# Reading an antibody interface with a UPF0033 protein

The starting design is an antibody Fv that sits across a loop and an adjoining helix of its target, a UPF0033 domain-containing protein.

Target sequence: MTKYSLDVTGEICPYPLMLTKQKMGTLTTGDQLVVMVDYAKSVEDIPRWAKEEGHSVVAISEVGGTQWEIVLEKV

Starting design: VH: EVKLVESGGGLVQPGGSLKLSCAASGITLGNNQMSWVRQTPEKRLEWVAYIPKNTDVTYYPDTVKGRFTISRDNAKNSLYLQMSSLRSEDTAMYYCARPYFNPRSSSRKDVWGAGTTVTVSS VL: DIQMTQSPSSLSASLGGKVTITCKASQDIENYLAWYQHKPGKGPRLLIQYASTLEPDIPSRFTGSGSGRDYSFSISNLEPEDIAIYYCLQHDDELTFGGGTQLEIK

Binder residues carry VH or VL and are numbered sequentially along each chain; all others belong to the target. CDR-H2 covers Asp7, Thr9, Glu11 and the helix bearing Tyr15, Met18 and Leu19. CDR-H3 touches Ile12, while VL meets Cys13, Pro14, Tyr39 and Lys41. All structures and binding effects here are computed from models, not measured. Each candidate is compared with the current lead, initially the starting design.

## CDR-H2 and the Glu11 loop

Q: Does VH Lys53→His/VH Tyr59→Gln/VL His91→Trp impair binding?

A: No; predicted binding is about the same, and the lead is unchanged. In a shifted pose, VH His53 keeps the backbone hydrogen bond to Glu11 and adds bonds to Glu11 and the Asp7 backbone. VH Gln59 moves from Met18 to Tyr15. VL Trp91 lies against Tyr39, giving up histidine's bond to the Cys13 backbone. Gains and losses may cancel.

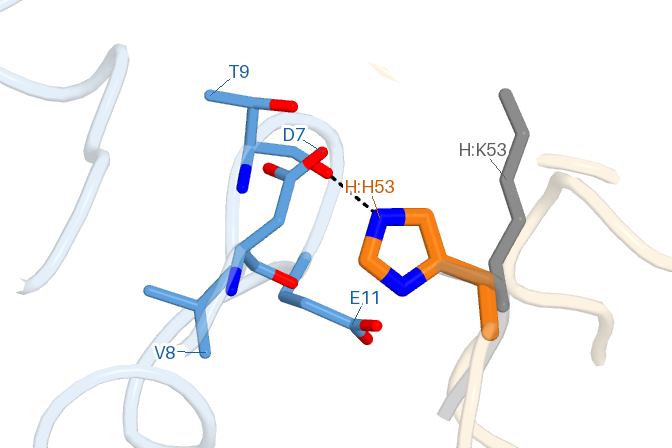
VH Lys53→His near Asp7, Thr9 and Glu11, with the old side chain gray, the new one orange and target residues blue. These views use one predicted model apiece and draw its polar contacts as dashes; the text counts only contacts that most of the models share.

Q: Does VH Pro52→Val/VH Phe101→Leu strengthen or weaken the complex?

A: It is predicted to strengthen it, and this candidate becomes the lead. In CDR-H2, VH Val52 touches Glu11 as well as proline's partner, Leu19. In CDR-H3, VH Leu101 is as peripheral as the phenylalanine was. The pose shifts, letting VH Gln33 and VH Tyr50 hydrogen-bond to the backbones of Gly10 and Ile12, respectively. This closer hold on the loop may explain the gain.

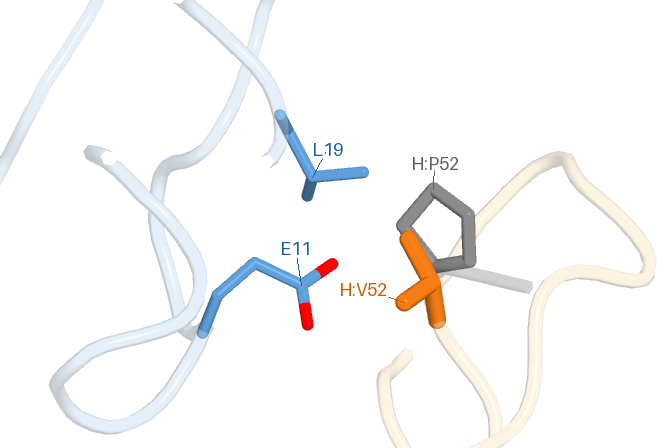
VH Pro52→Val beside Glu11 and Leu19.

Q: Would VH Lys53→Tyr/VL His91→Phe tighten or loosen the grip on the target?

A: Loosen it greatly, the model predicts. In the current lead, VH Lys53 forms a salt bridge with Asp7 and hydrogen-bonds to Thr9. Tyrosine still bonds to Asp7 but loses the charge pairing and Thr9. VL Phe91 stays against Tyr39, bonding only through its backbone. Either loss of a polar side-chain interaction could contribute.

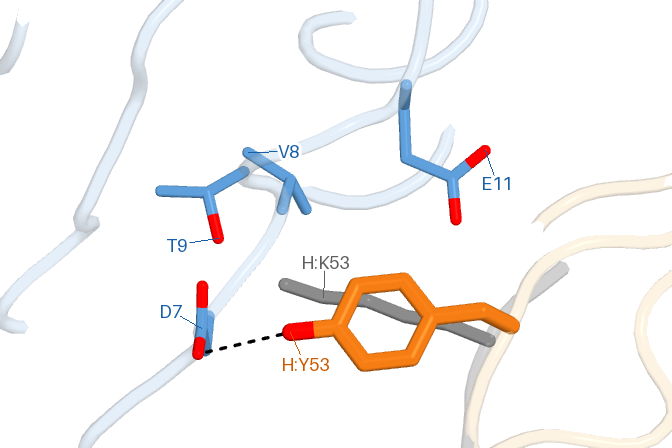
VH Lys53→Tyr with Asp7, Thr9 and Glu11.

Q: Does VH Val52→Pro/VH Arg104→Gly impair binding?

A: Yes, predicted binding is impaired. VH Pro52 reaches only Leu19, and glycine gives up the contact VH Arg104 makes with Trp68. The pose shifts and the bonds to the Gly10 and Ile12 backbones disappear. That suggests valine helps seat the loop, although the glycine may share responsibility.

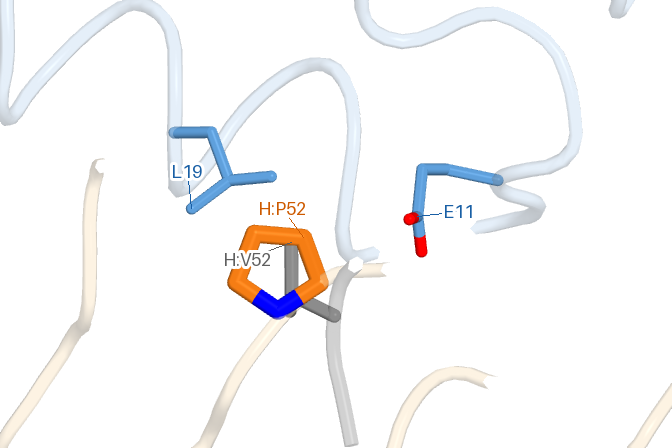
VH Val52→Pro next to Glu11 and Leu19.

Q: Does VH Tyr50→Phe/VH Tyr59→Phe strengthen or weaken the complex?

A: It weakens the modelled complex. Both CDR-H2 rings lose their hydroxyl. VH Phe50 can no longer bond to Glu11 or the Ile12 backbone and settles against Tyr15 and Met18. VH Phe59 slides from Tyr15 toward Leu19 and Gln22 as the pose moves. Extra helix contact apparently cannot replace the polar hold on the loop.

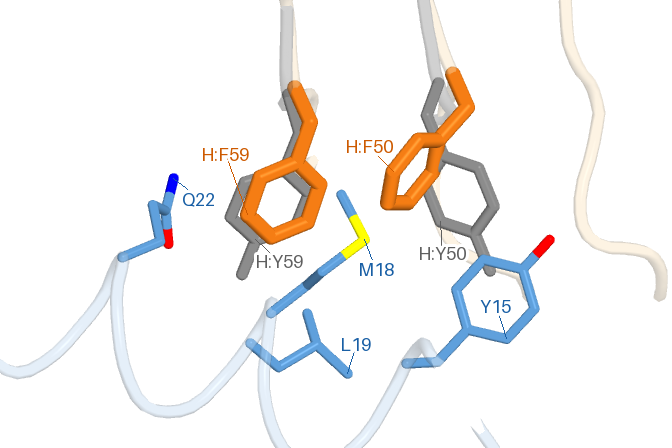
VH Tyr50→Phe/VH Tyr59→Phe along Tyr15, Met18, Leu19 and Gln22, with the old binder overlaid on the new pose.

## The patch around Asp38, Tyr39 and Lys41

Q: Would VH Leu101→Phe/VL Glu30→Lys/VL Tyr32→Glu tighten or loosen the grip?

A: Neither, likely: the prediction hardly changes, and the lead stays. VH Phe101 gains firmer contact with Ile12. In CDR-L1, VL Lys30 forfeits the salt bridge to Lys41. VL Glu32 trades tyrosine's bond to the Lys41 backbone for one to Tyr39, but sits near the like-charged Asp45. Better packing may offset poorer charge matching.

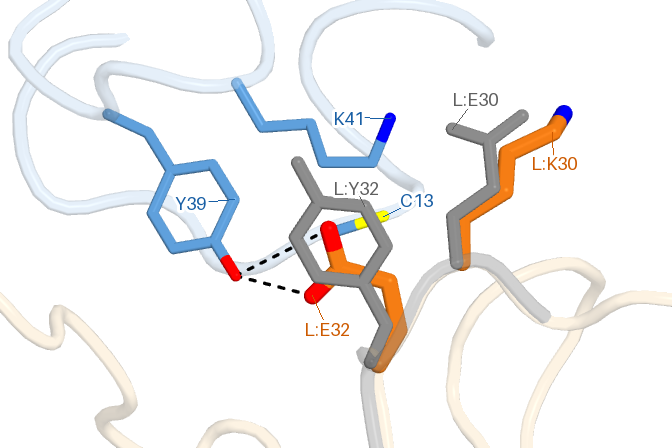
VL Glu30→Lys/VL Tyr32→Glu near Cys13, Tyr39 and Lys41, with the old binder overlaid on the new pose.

Q: Does VH Asn102→Lys impair binding?

A: No, it improves predicted binding and is carried forward. The asparagine in CDR-H3 only hydrogen-bonds to the Asp38 backbone. Lysine forms a salt bridge with Asp38, bonds to the Glu11 backbone and lies along Gly10 and Tyr39. This lone mutation earns the credit, probably because a long, positive side chain can bridge the two acidic loops.

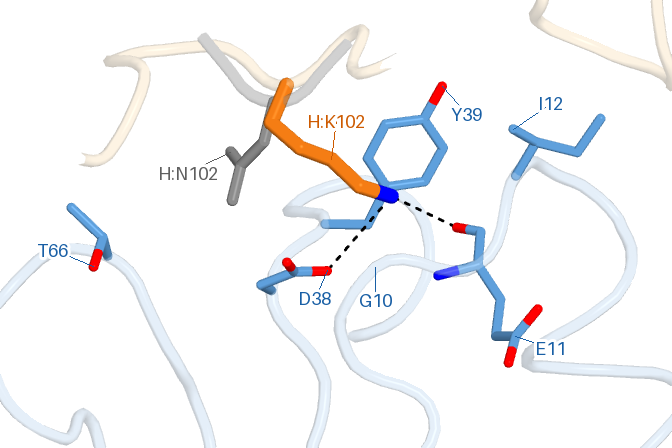
VH Asn102→Lys among Gly10, Glu11, Asp38 and Tyr39.

## The Tyr15 helix and its surroundings

Q: Does VH Val52→Ile/VH Arg108→Tyr/VL Asp93→Glu strengthen or weaken the complex?

A: It weakens it sharply in the prediction. VH Ile52 keeps Glu11 and Leu19 and adds Tyr15. VH Tyr108 grazes Asp38, where arginine had no stable contact, and VL Glu93 remains at the fringe of Cys13 and Pro14. The contacts do not explain so large a drop.

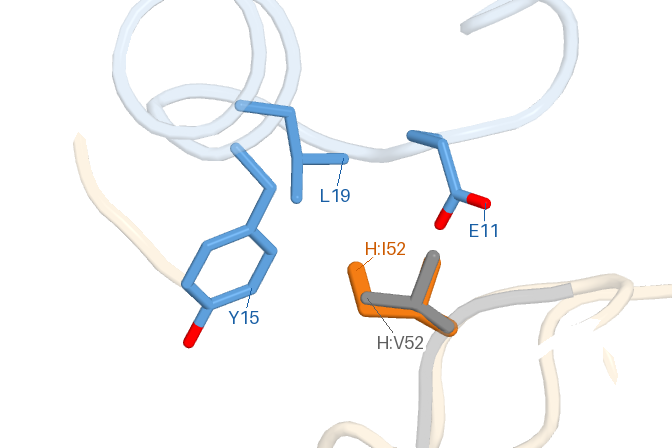
VH Val52→Ile with Glu11, Tyr15 and Leu19.

Q: Would VH Tyr59→Phe/VH Arg104→Lys/VL Glu30→Leu tighten or loosen the grip?

A: The modelled grip is much looser. VH Phe59 gains Leu19 but loses the hydrogen bond tyrosine now makes to Gln22. VH Lys104 stays marginal, like the arginine. VL Leu30 cannot pair with Lys41, and VL Glu94 loses its bonds to Cys13 and Tyr15. These polar losses plausibly add up, though an earlier candidate tolerates losing the Lys41 salt bridge.

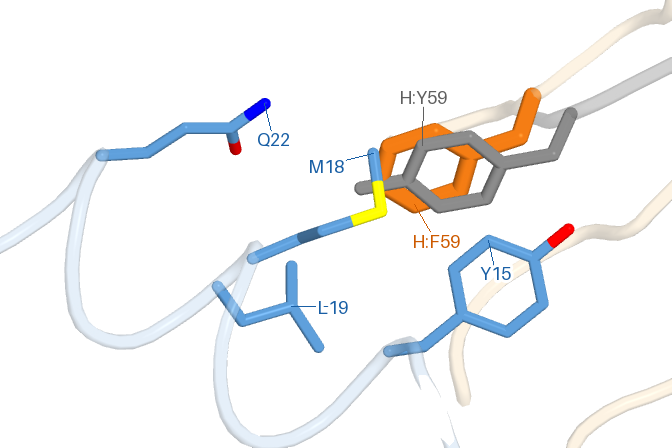
VH Tyr59→Phe against Tyr15, Met18, Leu19 and Gln22.

Q: Does VH Val52→Ile/VH Val57→Leu impair binding?

A: Yes, predicted binding falls steeply. VH Ile52 again reaches Tyr15, while VL Glu94 loses its hold on that residue. VH Leu57, like valine, only skims the helix. Both candidates containing VH Ile52 fare much worse, hinting at crowding near Tyr15, but neither tests it alone.

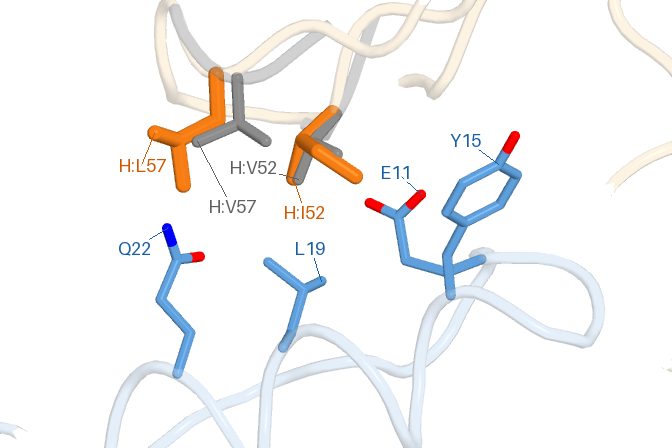
VH Val52→Ile/VH Val57→Leu near Glu11, Tyr15, Leu19 and Gln22.

Q: Does VH Tyr50→Ile/VL Asp93→Arg strengthen or weaken the complex?

A: It is expected to weaken it greatly. VH Ile50 retains Tyr15 but loses tyrosine's bonds to Glu11 and Ile12, and VH Gln33 releases Gly10. VL Arg93 remains peripheral, while neighboring VL Glu94 loses its bonds to Cys13 and Tyr15. Together with the phenylalanine candidate, this suggests VH position 50 needs its hydroxyl.

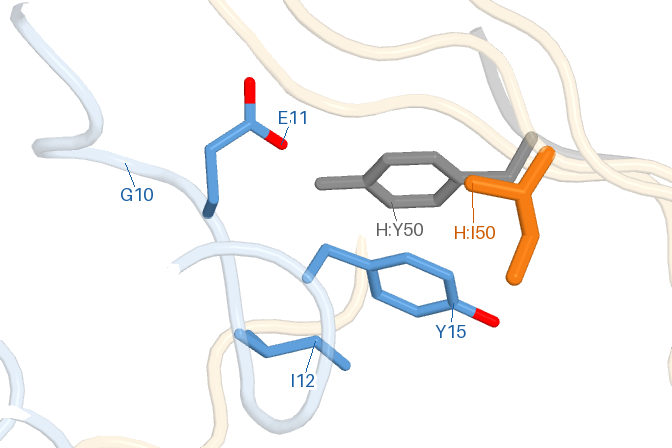
VH Tyr50→Ile beside Gly10, Glu11, Ile12 and Tyr15.

Q: Would VH Tyr59→Phe alone tighten or loosen the grip?

A: Loosen it, according to the model. The ring keeps Tyr15 and Met18 and adds Leu19, but the bond to Gln22 disappears. With no other mutation present, the missing hydroxyl is the likely cause: tyrosine serves both the nonpolar helix face and its polar edge.

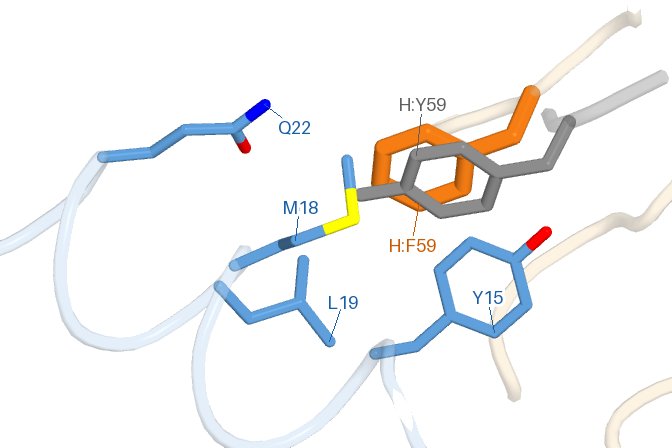
VH Tyr59→Phe with Tyr15, Met18, Leu19 and Gln22.

Q: Does VH Val52→Pro/VH Arg108→Ser/VL Glu94→Pro impair binding?

A: Yes, the computed binding is weaker. VH Pro52 again loses Glu11, and VH Lys102 loses its bond to that residue's backbone. VH position 108 stays clear of the target. In CDR-L3, VL Pro94 meets Pro14 but drops glutamate's backbone bond to Cys13 and its bond to Tyr15. Proline lacks a backbone NH, which may matter here.

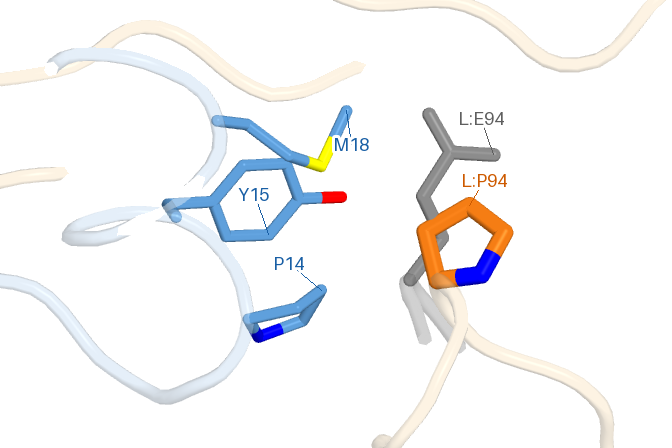
VL Glu94→Pro near Pro14, Tyr15 and Met18, with the old binder overlaid on the new pose.

## The light-chain loops and CDR-H3

Q: Does VH Arg108→Leu/VL Tyr32→Leu/VL Leu95→Phe strengthen or weaken the complex?

A: It strengthens the predicted complex, and all three mutations enter the lead. VL Phe95 covers Ile12, Pro14 and Tyr15, where leucine reaches only Ile12. VL Leu32 exchanges Tyr39 for Cys13 and stays against Lys41, without the hydrogen bond. VH Leu108, like arginine, has no lasting contact. VL Glu30 gains a salt bridge to Arg48, while VL Asp92 loses its own to Lys41. Better nonpolar coverage is a plausible cause, but no mutation is isolated.

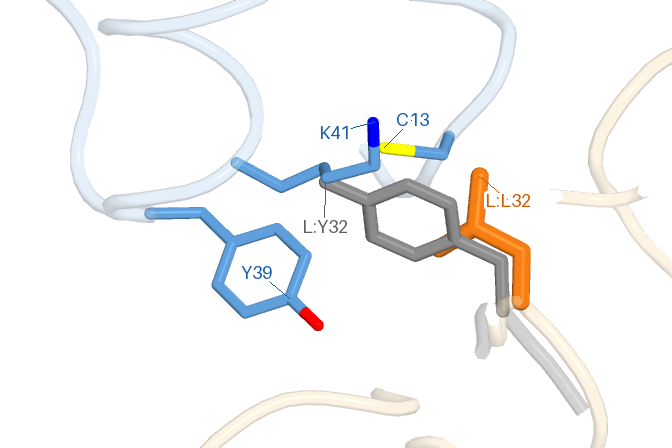
VL Tyr32→Leu among Cys13, Tyr39 and Lys41, with the old binder overlaid on the new pose.

Q: Would VH Lys53→Ser/VH Pro99→Val/VH Lys102→Val tighten or loosen the grip?

A: Loosen it substantially, by prediction. VH Ser53 loses hold of Asp7, Thr9 and Glu11. VH Val102 touches Ile12 but abandons Asp38, and VH Val99 gives up proline's contact with Ile12. The pose shifts, breaking the bonds from VH Tyr50 too. Removing both lysines from this acidic surface probably accounts for much of the loss.

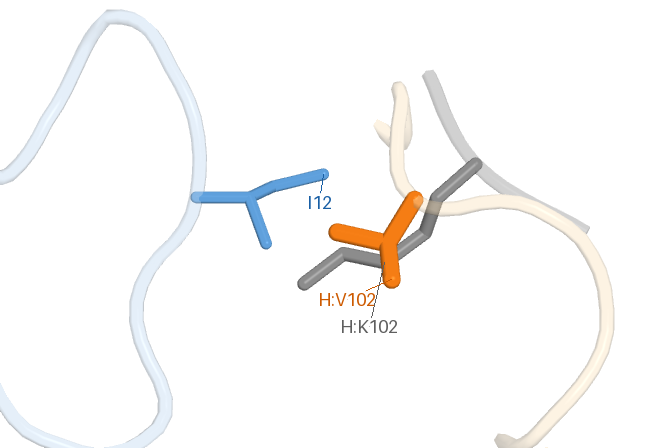
VH Lys102→Val beside Ile12, with the old binder overlaid on the new pose.

Q: Does VL Leu32→Glu impair binding?

A: Yes, it impairs modelled binding. Glutamate keeps Cys13 and Lys41, adding a hydrogen bond to Tyr39 and a salt bridge to Lys41, while VH Lys53 loses some contact with Asp7. The new bonds would suggest the opposite outcome. Perhaps they fail to repay the cost of stripping water from a charged group.

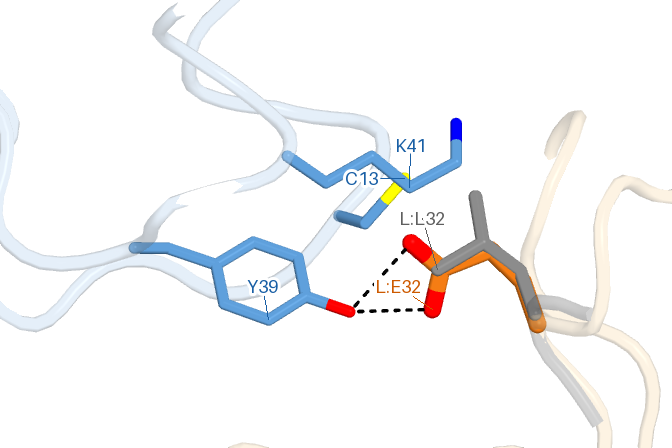
VL Leu32→Glu with Cys13, Tyr39 and Lys41.

Q: Does VH Lys102→Arg strengthen or weaken the complex?

A: It is predicted to weaken it. Arginine preserves the Asp38 salt bridge but leans toward Gly10 and Ile12, losing Tyr39 and the bond to the Glu11 backbone. Positive charge alone seems insufficient; lysine's compact tip apparently fits better than a broad guanidinium group.

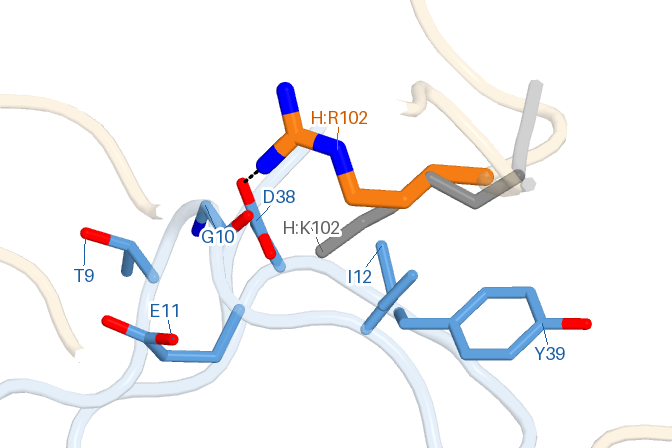
VH Lys102→Arg among Gly10, Glu11, Ile12, Asp38 and Tyr39.

Q: Would VL Glu94→Met tighten or loosen the grip?

A: Loosen it, the model suggests. In the current lead, VL Glu94 only brushes Pro14 and Tyr15. Methionine does the same and grazes Met18, while VH Lys53 loses some contact with Asp7. These small changes do not clearly explain the decline.

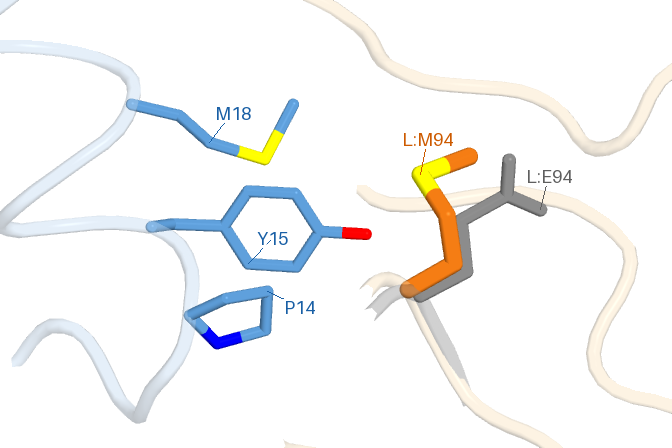
VL Glu94→Met near Pro14, Tyr15 and Met18.

## What this target wants

The best design carries VH Pro52→Val/VH Phe101→Leu/VH Asn102→Lys/VH Arg108→Leu/VL Tyr32→Leu/VL Leu95→Phe. It is predicted to bind far better than the start, with a confidently modelled interface.

Final design: VH: EVKLVESGGGLVQPGGSLKLSCAASGITLGNNQMSWVRQTPEKRLEWVAYIVKNTDVTYYPDTVKGRFTISRDNAKNSLYLQMSSLRSEDTAMYYCARPYLKPRSSSLKDVWGAGTTVTVSS VL: DIQMTQSPSSLSASLGGKVTITCKASQDIENLLAWYQHKPGKGPRLLIQYASTLEPDIPSRFTGSGSGRDYSFSISNLEPEDIAIYYCLQHDDEFTFGGGTQLEIK

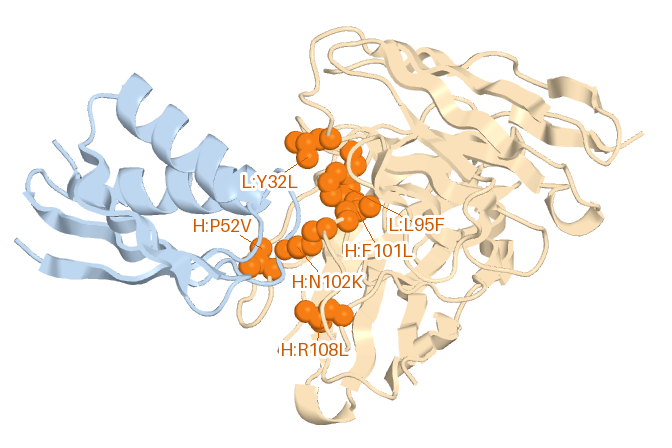
The whole final complex, with the target pale blue, the binder pale orange and side chains that differ from the start as orange spheres.

The predictions favor a polar hold on the Glu11 loop through VH Gln33 and the hydroxyl of VH Tyr50, with a small valine at VH position 52. On either side, they favor lysines: VH Lys53 facing Asp7 and Thr9, and VH Lys102 joining Asp38 to the Glu11 backbone. VH Tyr59 suits the helix by covering Tyr15 and Met18 while bonding to Gln22.

In the light chain, the favored design places aromatic VL Phe95 over Ile12, Pro14 and Tyr15, nonpolar VL Leu32 against Cys13 and Lys41, and VL His91 at the Cys13 backbone. Acidic VL Glu30 pairs with Lys41 and Arg48.

The predictions argue against phenylalanine at VH position 59, arginine at VH position 102, and replacing VL Leu32 with glutamate or VL Glu94 with methionine. Less directly, they disfavor losing the VH Tyr50 hydroxyl, or putting proline or isoleucine at VH position 52.